Biochemist: A tryptophan sits on a strand at this site in a gammaproteobacterial protein-glutamate O-methyltransferase. The target sequence is: MQTTQNWSLQQLPEMDAHQFQQWQTLLEARTGVCVSDQRKTFLQTSVGTRMRELKIADYQTYYEHVTQGAAGAVEWSALIERLTVRETSFMRHRPSFDAIGQHLDRLLVGRAADRPLQLWSVGCASGEEAYSMAIVSEQSIAAAGGHASGYGIWATDISLKALEQGRTAVYPGNRLGGLDERERREWLQTLPNDRYEIAYALRDRVCFSRLNILELAQAPIRDLDIIFCQNLLIYFRRWRRRDLLNLLATRLAPGGMLIIGLGEIMDWNNPLLERLPDDQVQAYVRRESTGLLE

Our 85-residue minibinder starts as: MKKFTFTGPFSNVFVALLRFVQIYLRESSGEDGPIIEEIKSYKELSDDKWELELQIDGIDFLFIITRDGNRYSMEVEELSDSKRR

Here is the predicted structure of the unmutated complex.
């Protein structure tokens, strides 16, 4: 006969269906993130780790703690940091960054000197994505012979801990495999213990903001030249993916490009946008009667 | 309270604000840029005037932003509800 429940410090009992549904509902209501049944173990482990740290052995007691009062809000913040840990790397999908560079090259032709390039890394995690976008922007501006107003990158994520890591801009060498030798030489400073710091010139171009995707409609940003949204949509229900992408489309400048993860949504169209015909990326350009893209 | 002006093709107030945060609030913090921790409110007071309340690095700020053509004026005030100092 096998012991199936262990509420001791070594192991908590498995969440029952009611408990799991409570947590699914709470997480989705507060963040939009949908935890499928296949991810029950992940949710249970994250909750259980916090419960052990607080010496709480009962799921309902912890749920009530998280949902009540100012102390509950503090604990929610701690829990959400565990639930939103995501691995990423520099130049995670090189074809996407190549597509951005080619598009920025086009946008720089005849661009007014006082019109900066404006980019958004949606769900930036610890900032590798945002800094990869900065490197590509620097390459395009240099190829154009300079651009007086430069560029700016808005990097948003729900995890304040991830944003703090991005602000510090120090990474272990195993995050850098996507960078080629020229990029490493140009933009990294070697630190002790196989760590690397991003050049200040790139750090100066990235603004980190904590943003819950449910509050995105309220953010007053528009006229973006690049919106990068990869490895994020997979956490949301399909209807929410469509709503998010439709909203992002409205935030592009005419001729701006939205680039998403391959296959993260199927059969989505937006009348403002035209899909690029490159099978290695899933990118869309905002239509414009002025023909700025051409 | 401090007042700043700058010129640019800022097509909306939030982009102008991001540039302000990157350049003008870094002066005293050294190498690390600020983090916008919360957009507490956003109001369009008119077609050329906005009010934003942001929490930046644990401090609440009120911004009043006015546009005249391609020129922006920002007034910035740290909010007094943070009375620890």
């Amino acid at each position: 006969m096998q012991t199936t429940q262990n509420w001791s410090l070594q192991q908590l009992p498995e969440m029952d269906a009611h408990q799991f549904q409570q947590w699914q509902t709470l997480l989705e209501a507060r963040t939009g993130v949908c935890v499928s049944d296949q991810r029950k173990t992940f949710l249970q482990t994250s909750v259980g780790t916090r419960m052990r740290e607080l010496k709480i052995a009962d799921y309902q007691t912890y749920y009530e703690h998280v949902t009540q009062g100012a102390a509950g809000a503090v604990e929610w913040s701690a829990l959400i940091e565990r639930l939103t840990v995501r691995e990423t790397s520099f130049m995670r999908h090189r074809p996407s960054f190549d597509a951005i560079g080619q598009h920025l090259d086009r946008l720089l032709v005849g661009r007014a000197a006082d019109r900066p390039l404006q980019l958004w890394s949606v769900g930036c995690a610890s900032g590798e994505e945002a800094y990869s976008m900065a490197i590509v922007s620097e390459q395009s501006i240099a190829a154009a012979g300079g651009h007086a107003s430069g560029y700016g990158i808005w990097a948003t994520d729900i995890s304040l801990k991830a944003l703090e890591q991005g602000r510090t801009a120090v990474y272990p060498g195993n995050r850098l495999g996507g960078l080629d030798e020229r990029e490493r030489r140009e933009w990294l400073q070697t630190l002790p213990n196989d760590r690397y710091e991003i050049a200040y010139a790139l750090r100066d171009r990235v603004c980190f903001s904590r943003l819950n995707i449910l509050e995105l409609a309220q953010a007053p940003i528009r006229d973006l030249d690049i919106i990068f949204c990869q490895n994020l949509l997979i956490y949301f229900r399909r209807w929410r993916r469509r709503d998010l992408l439709n909203l992002l489309a409205t935030r592009l400048a005419p001729g701006g490009m939205l680039i998403i993860g391959l296959g993260e949504i199927m059969d989505w169209n937006n009348p403002l946008l035209e899909r690029l015909p490159d099978d290695q990326v899933q990118a869309y350009v905002r239509r414009e009667s002025t023909g700025l893209l051409e | 309270m401090k007042k700043f002006t700058f010129t640019g093709p800022f097509s909306n107030v939030f982009v102008a604000l991001l540039r302000f945060v990157q350049i003008y609030l870094r002066e005293s913090s050294g190498e690390d840029g600020p983090i916008i921790e919360e957009i507490k409110s956003y109001k369009e007071l008119s077609d050329d005037k906005w009010e934003l309340e942001l929490q930046i690095d644990g401090i609440d700020f009120l911004f009043i932003i006015t546009r005249d053509g391609n020129r922006y004026s920002m007034e910035v005030e740290e909010l007094s509800d943070s009375k620890r100092r």

How do they meet?

Structural biologist: Structures and outcomes here are computed rather than measured, so they may be mistaken. Residues numbered above 100 are the target's, and lower ones are the binder's unless I say otherwise. That tryptophan, W154, joins P220 and I221 against F14 in the binder's first helix. I36, in the second strand, pairs its backbone with F208 and R210. Each design is built on and compared with the best so far, the reference.

Biochemist: What comes of F10->Y, V15->I, G33->Q and I35->V?

Structural biologist: Together they are expected to enhance affinity, and become the reference. I15 extends beyond Q118 to G152, W154 and I221. In the loops, Q33 hydrogen-bonds to R203's backbone, Y10 rests against P116 and S149, and V35 adds L160. Fuller packing may help, but the binder also shifts, so no single mutation earns the credit.

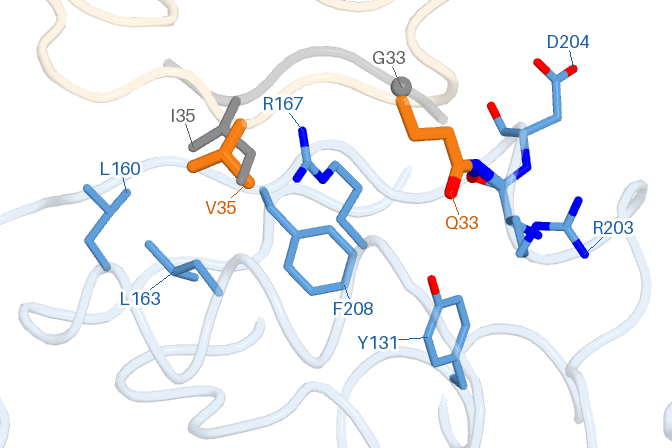
I35->V and G33->Q near L160, L163, R167 and R203, with old side chains gray, new ones orange and target residues blue. Here and below, any dashes link polar atoms that lie close in one sampled model; the text goes by what most predictions agree on, which may be fewer bonds.

Biochemist: And Y10->R, Q22->M and E44->D?

Structural biologist: Predicted affinity is about unchanged, so the reference stays. R10 leaves P116, M22 in the helix loses the hydrogen bond to V206's backbone, and D44 in the strand drops the R222 salt bridge. Those contacts seem dispensable here.

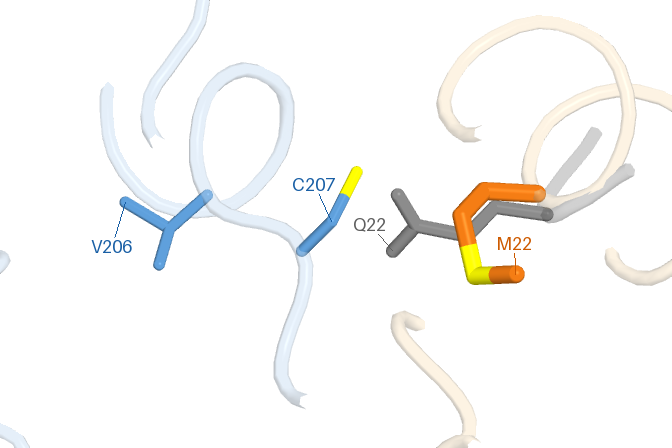
Q22->M beside target V206 and C207.

Biochemist: How about I15->Y with Q33->E?

Structural biologist: This pair is expected to reduce affinity sharply. Y15 hydrogen-bonds to Y151's backbone but gives up W154 and I221. E33 loses the bond to R203 and brings negative charge near D204. Lost hydrophobic packing and repulsion could both contribute.

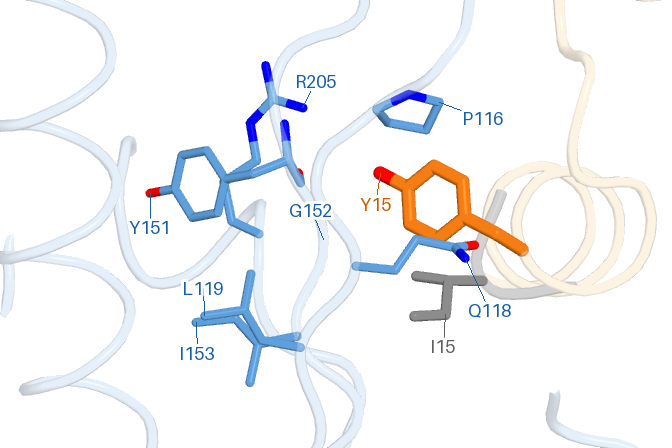
I15->Y among target Q118, Y151 and G152.

Biochemist: What about R19->F, R26->L, D32->Y and Q33->R?

Structural biologist: They are expected to reduce affinity. On the helix, F19 lies against G152 and R205 through C207 but sacrifices arginine's salt bridge and hydrogen bond to D204, while L26 loses the bond to Y200. R33 pairs with D204 yet approaches positive R203, and Y32 only grazes R167. This patch may prefer the earlier polar arrangement.

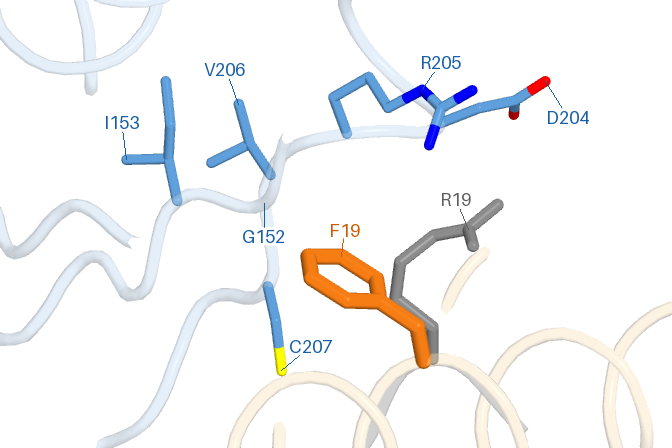
R19->F with target G152, D204, R205 and C207.

Biochemist: Take P9->L, S11->F, I15->V and E44->F.

Structural biologist: Reduced affinity is expected. L9 leaves D114, and F11 loses serine's hydrogen bonds to that residue's backbone. The shorter V15 retains only G152, and F44 replaces the R222 salt bridge with packing. This fits a preference for isoleucine at 15 without isolating it.

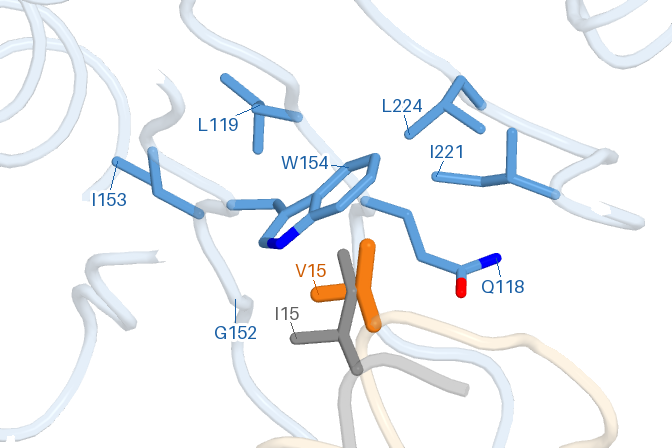
I15->V near target Q118, G152, W154 and I221.

Biochemist: Where do F14->Y, L18->T and E37->D lead?

Structural biologist: To a large expected reduction in affinity. In the reference, F14 and L18 both lean on W154, and E37 on L160. This design cannot be placed reliably, so its contacts are unknown. Adding hydroxyls to a hydrophobic patch may be costly, but that is conjecture.

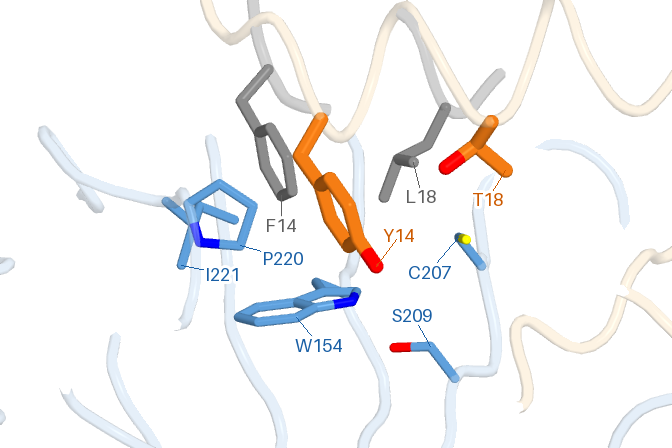
F14->Y and L18->T with target W154, C207, P220 and I221.

Biochemist: And R19->V, Q22->M, E37->Q and I39->L?

Structural biologist: That combination is expected to reduce affinity. V19 forfeits the bonds to D204, M22 the bond to V206, and L39 in the strand the contact with W154. Q37 adds a backbone hydrogen bond to R210. Since M22 also appears in a neutral design, I suspect positions 19 and 39 more.

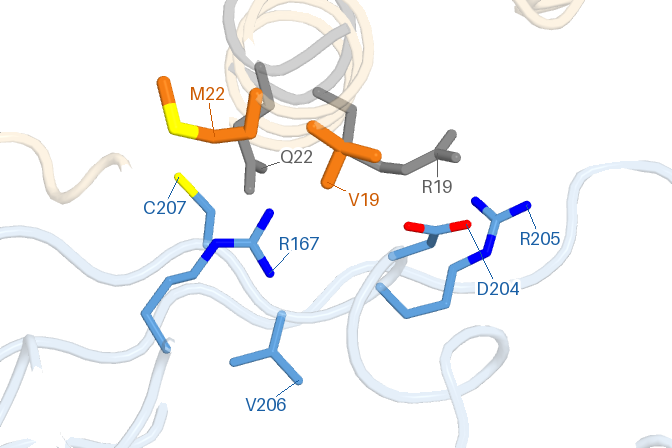
R19->V and Q22->M beside target D204, R205, V206 and C207.

Biochemist: What do P9->V and I36->V do?

Structural biologist: They are expected to enhance affinity, and both carry forward. Their own contacts don't explain why: V9 loosens its touch on D114, while V36 keeps the same backbone pairing and S209 packing. Elsewhere, Q33 gains hydrogen bonds to Y131 and V206's backbone, and Q22 to D204's backbone, which may help.

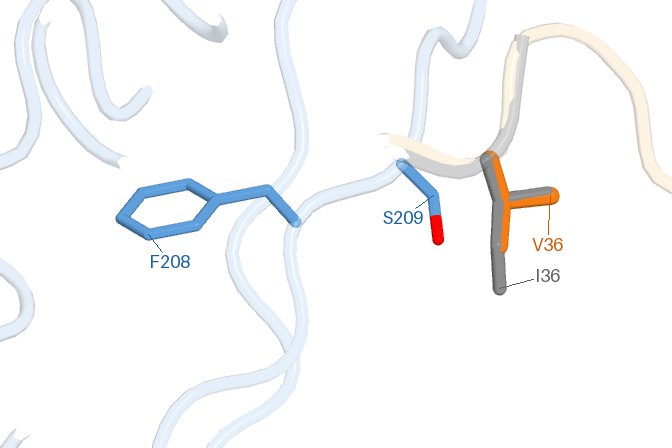
I36->V beside target F208 and S209.

Biochemist: How does Q22->D with V36->Q fare?

Structural biologist: A steep reduction in affinity is expected. The binder moves, and Q36 abandons the pairing with F208 and R210 for the target's A73 and V74. D22 finds a salt bridge with R167, but I15 loses Q118 and G152. Glutamine favors strands less than valine does, which might unsettle the pairing, though D22 could also drive the move.

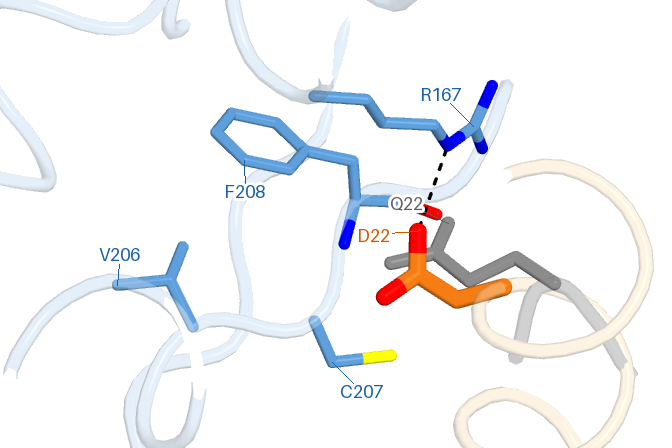
Q22->D near target R167, C207 and F208, with the old binder laid onto the new pose.

Biochemist: Consider N12->H, F14->I and L18->M.

Structural biologist: These are expected to reduce affinity greatly. I14 keeps P220 and I221, and M18 keeps C207, but both lose W154. In the preceding loop, H12 touches Q118 without asparagine's hydrogen bonds to Q118 and R222. Uncovering the tryptophan is a plausible cost.

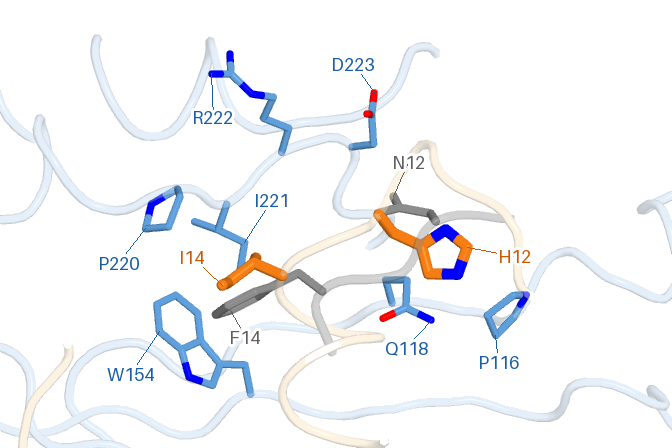
N12->H and F14->I among target Q118, W154, I221 and R222.

Biochemist: What of V13->S, E31->I and P34->I?

Structural biologist: These loop mutations are expected to enhance affinity, giving a new reference. S13 hydrogen-bonds to Q118, where valine has no lasting contact. I31 surrenders a salt bridge with R167, and I34, like proline, only brushes R167 and F208. Nearby, D32 trades its R203 salt bridge for packing against Y200. The serine hydroxyl may help, but its share is uncertain.

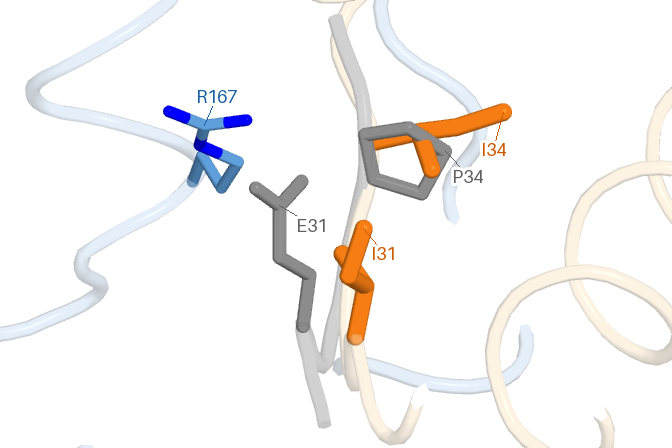
P34->I and E31->I with target R167.

Biochemist: And V9->Q, V35->L and E37->P?

Structural biologist: Affinity is expected to fall substantially. The binder repositions, and Q9 leaves D114. L35 makes a backbone hydrogen bond to R167 but loses valine's packing along L163, E164 and R167. P37 still bonds to R210 but leaves L160. Perhaps the longer leucine or rigid proline fits poorly beside this target helix.

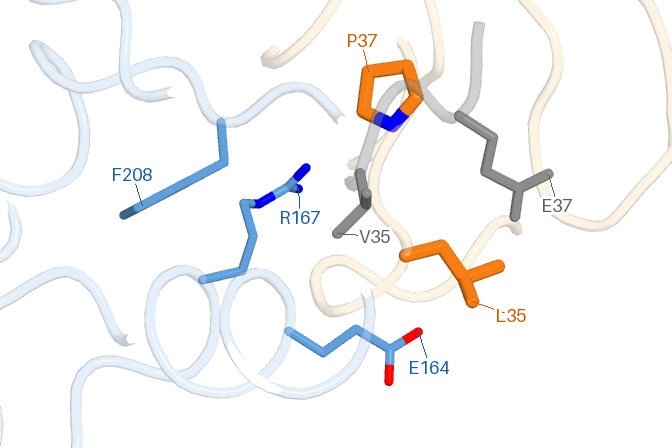
V35->L and E37->P near target E164, R167 and F208, with the old binder laid onto the new pose.

Biochemist: How about V9->P, A16->M, V36->I and E44->Q?

Structural biologist: Little change in affinity is expected, and the reference stands. P9 touches S149 instead of D114, M16 reaches P116, and I36 preserves the strand pairing. Q44 loses the R222 salt bridge, again suggesting it is optional.

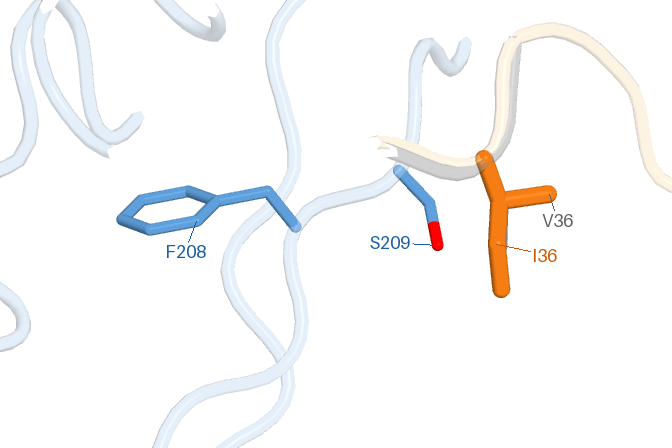
V36->I beside target F208 and S209.

Biochemist: What happens with Y10->K and I34->Q?

Structural biologist: Affinity is expected to stay about level, so neither is kept. Both loop positions only skim the target before and after, which may explain their tolerance. Elsewhere, Q33's bond to Y131 and D57's salt bridge with R167 disappear without evident cost.

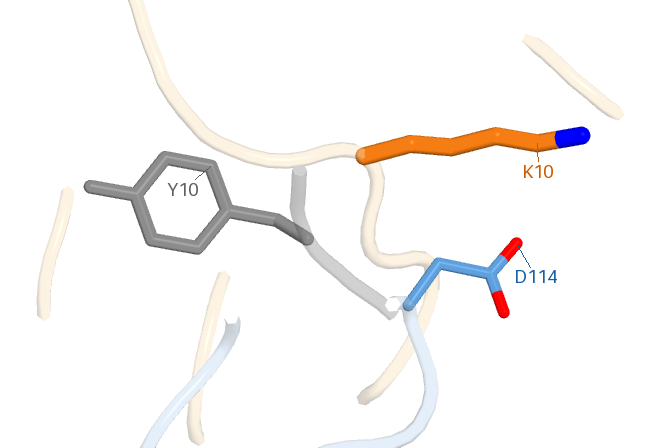
Y10->K near target D114.

Biochemist: Which design comes out best overall?

Structural biologist: The one carrying P9->V, F10->Y, V13->S, V15->I, E31->I, G33->Q, P34->I, I35->V and I36->V. It is expected to enhance affinity greatly over the start, and its interface is confidently modelled. Its sequence is: MKKFTFTGVYSNSFIALLRFVQIYLRESSGIDQIVVEEIKSYKELSDDKWELELQIDGIDFLFIITRDGNRYSMEVEELSDSKRR

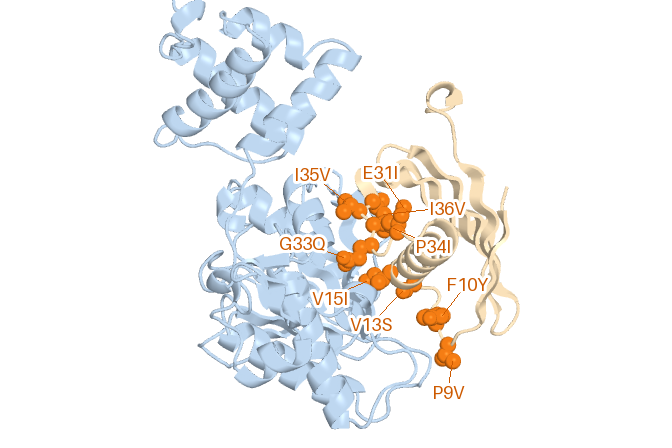
The final complex, with the target pale blue, the binder pale orange and side chains that differ from the start as orange spheres.

Biochemist: So what does this target want from a binder?

Structural biologist: The mutations come in groups, so individual preferences are inferences. The predictions favor hydrophobic cover for the target's W154, supplied by the binder's F14, I15, L18 and I39. They also favor backbone pairing with F208 and R210 through a beta-branched valine or isoleucine at 36, with compact V35 against the target helix.

Around that core, they favor matched polar side chains: R19 and R26 toward D204 and Y200, neutral Q33 near the oppositely charged R203 and D204, and S13 toward Q118. Binder positions 10, 34 and 44 appear more forgiving. The predictions argue against withdrawing side chains from W154, making 19 hydrophobic, putting either charge at 33, or disturbing the paired strand and its neighbors.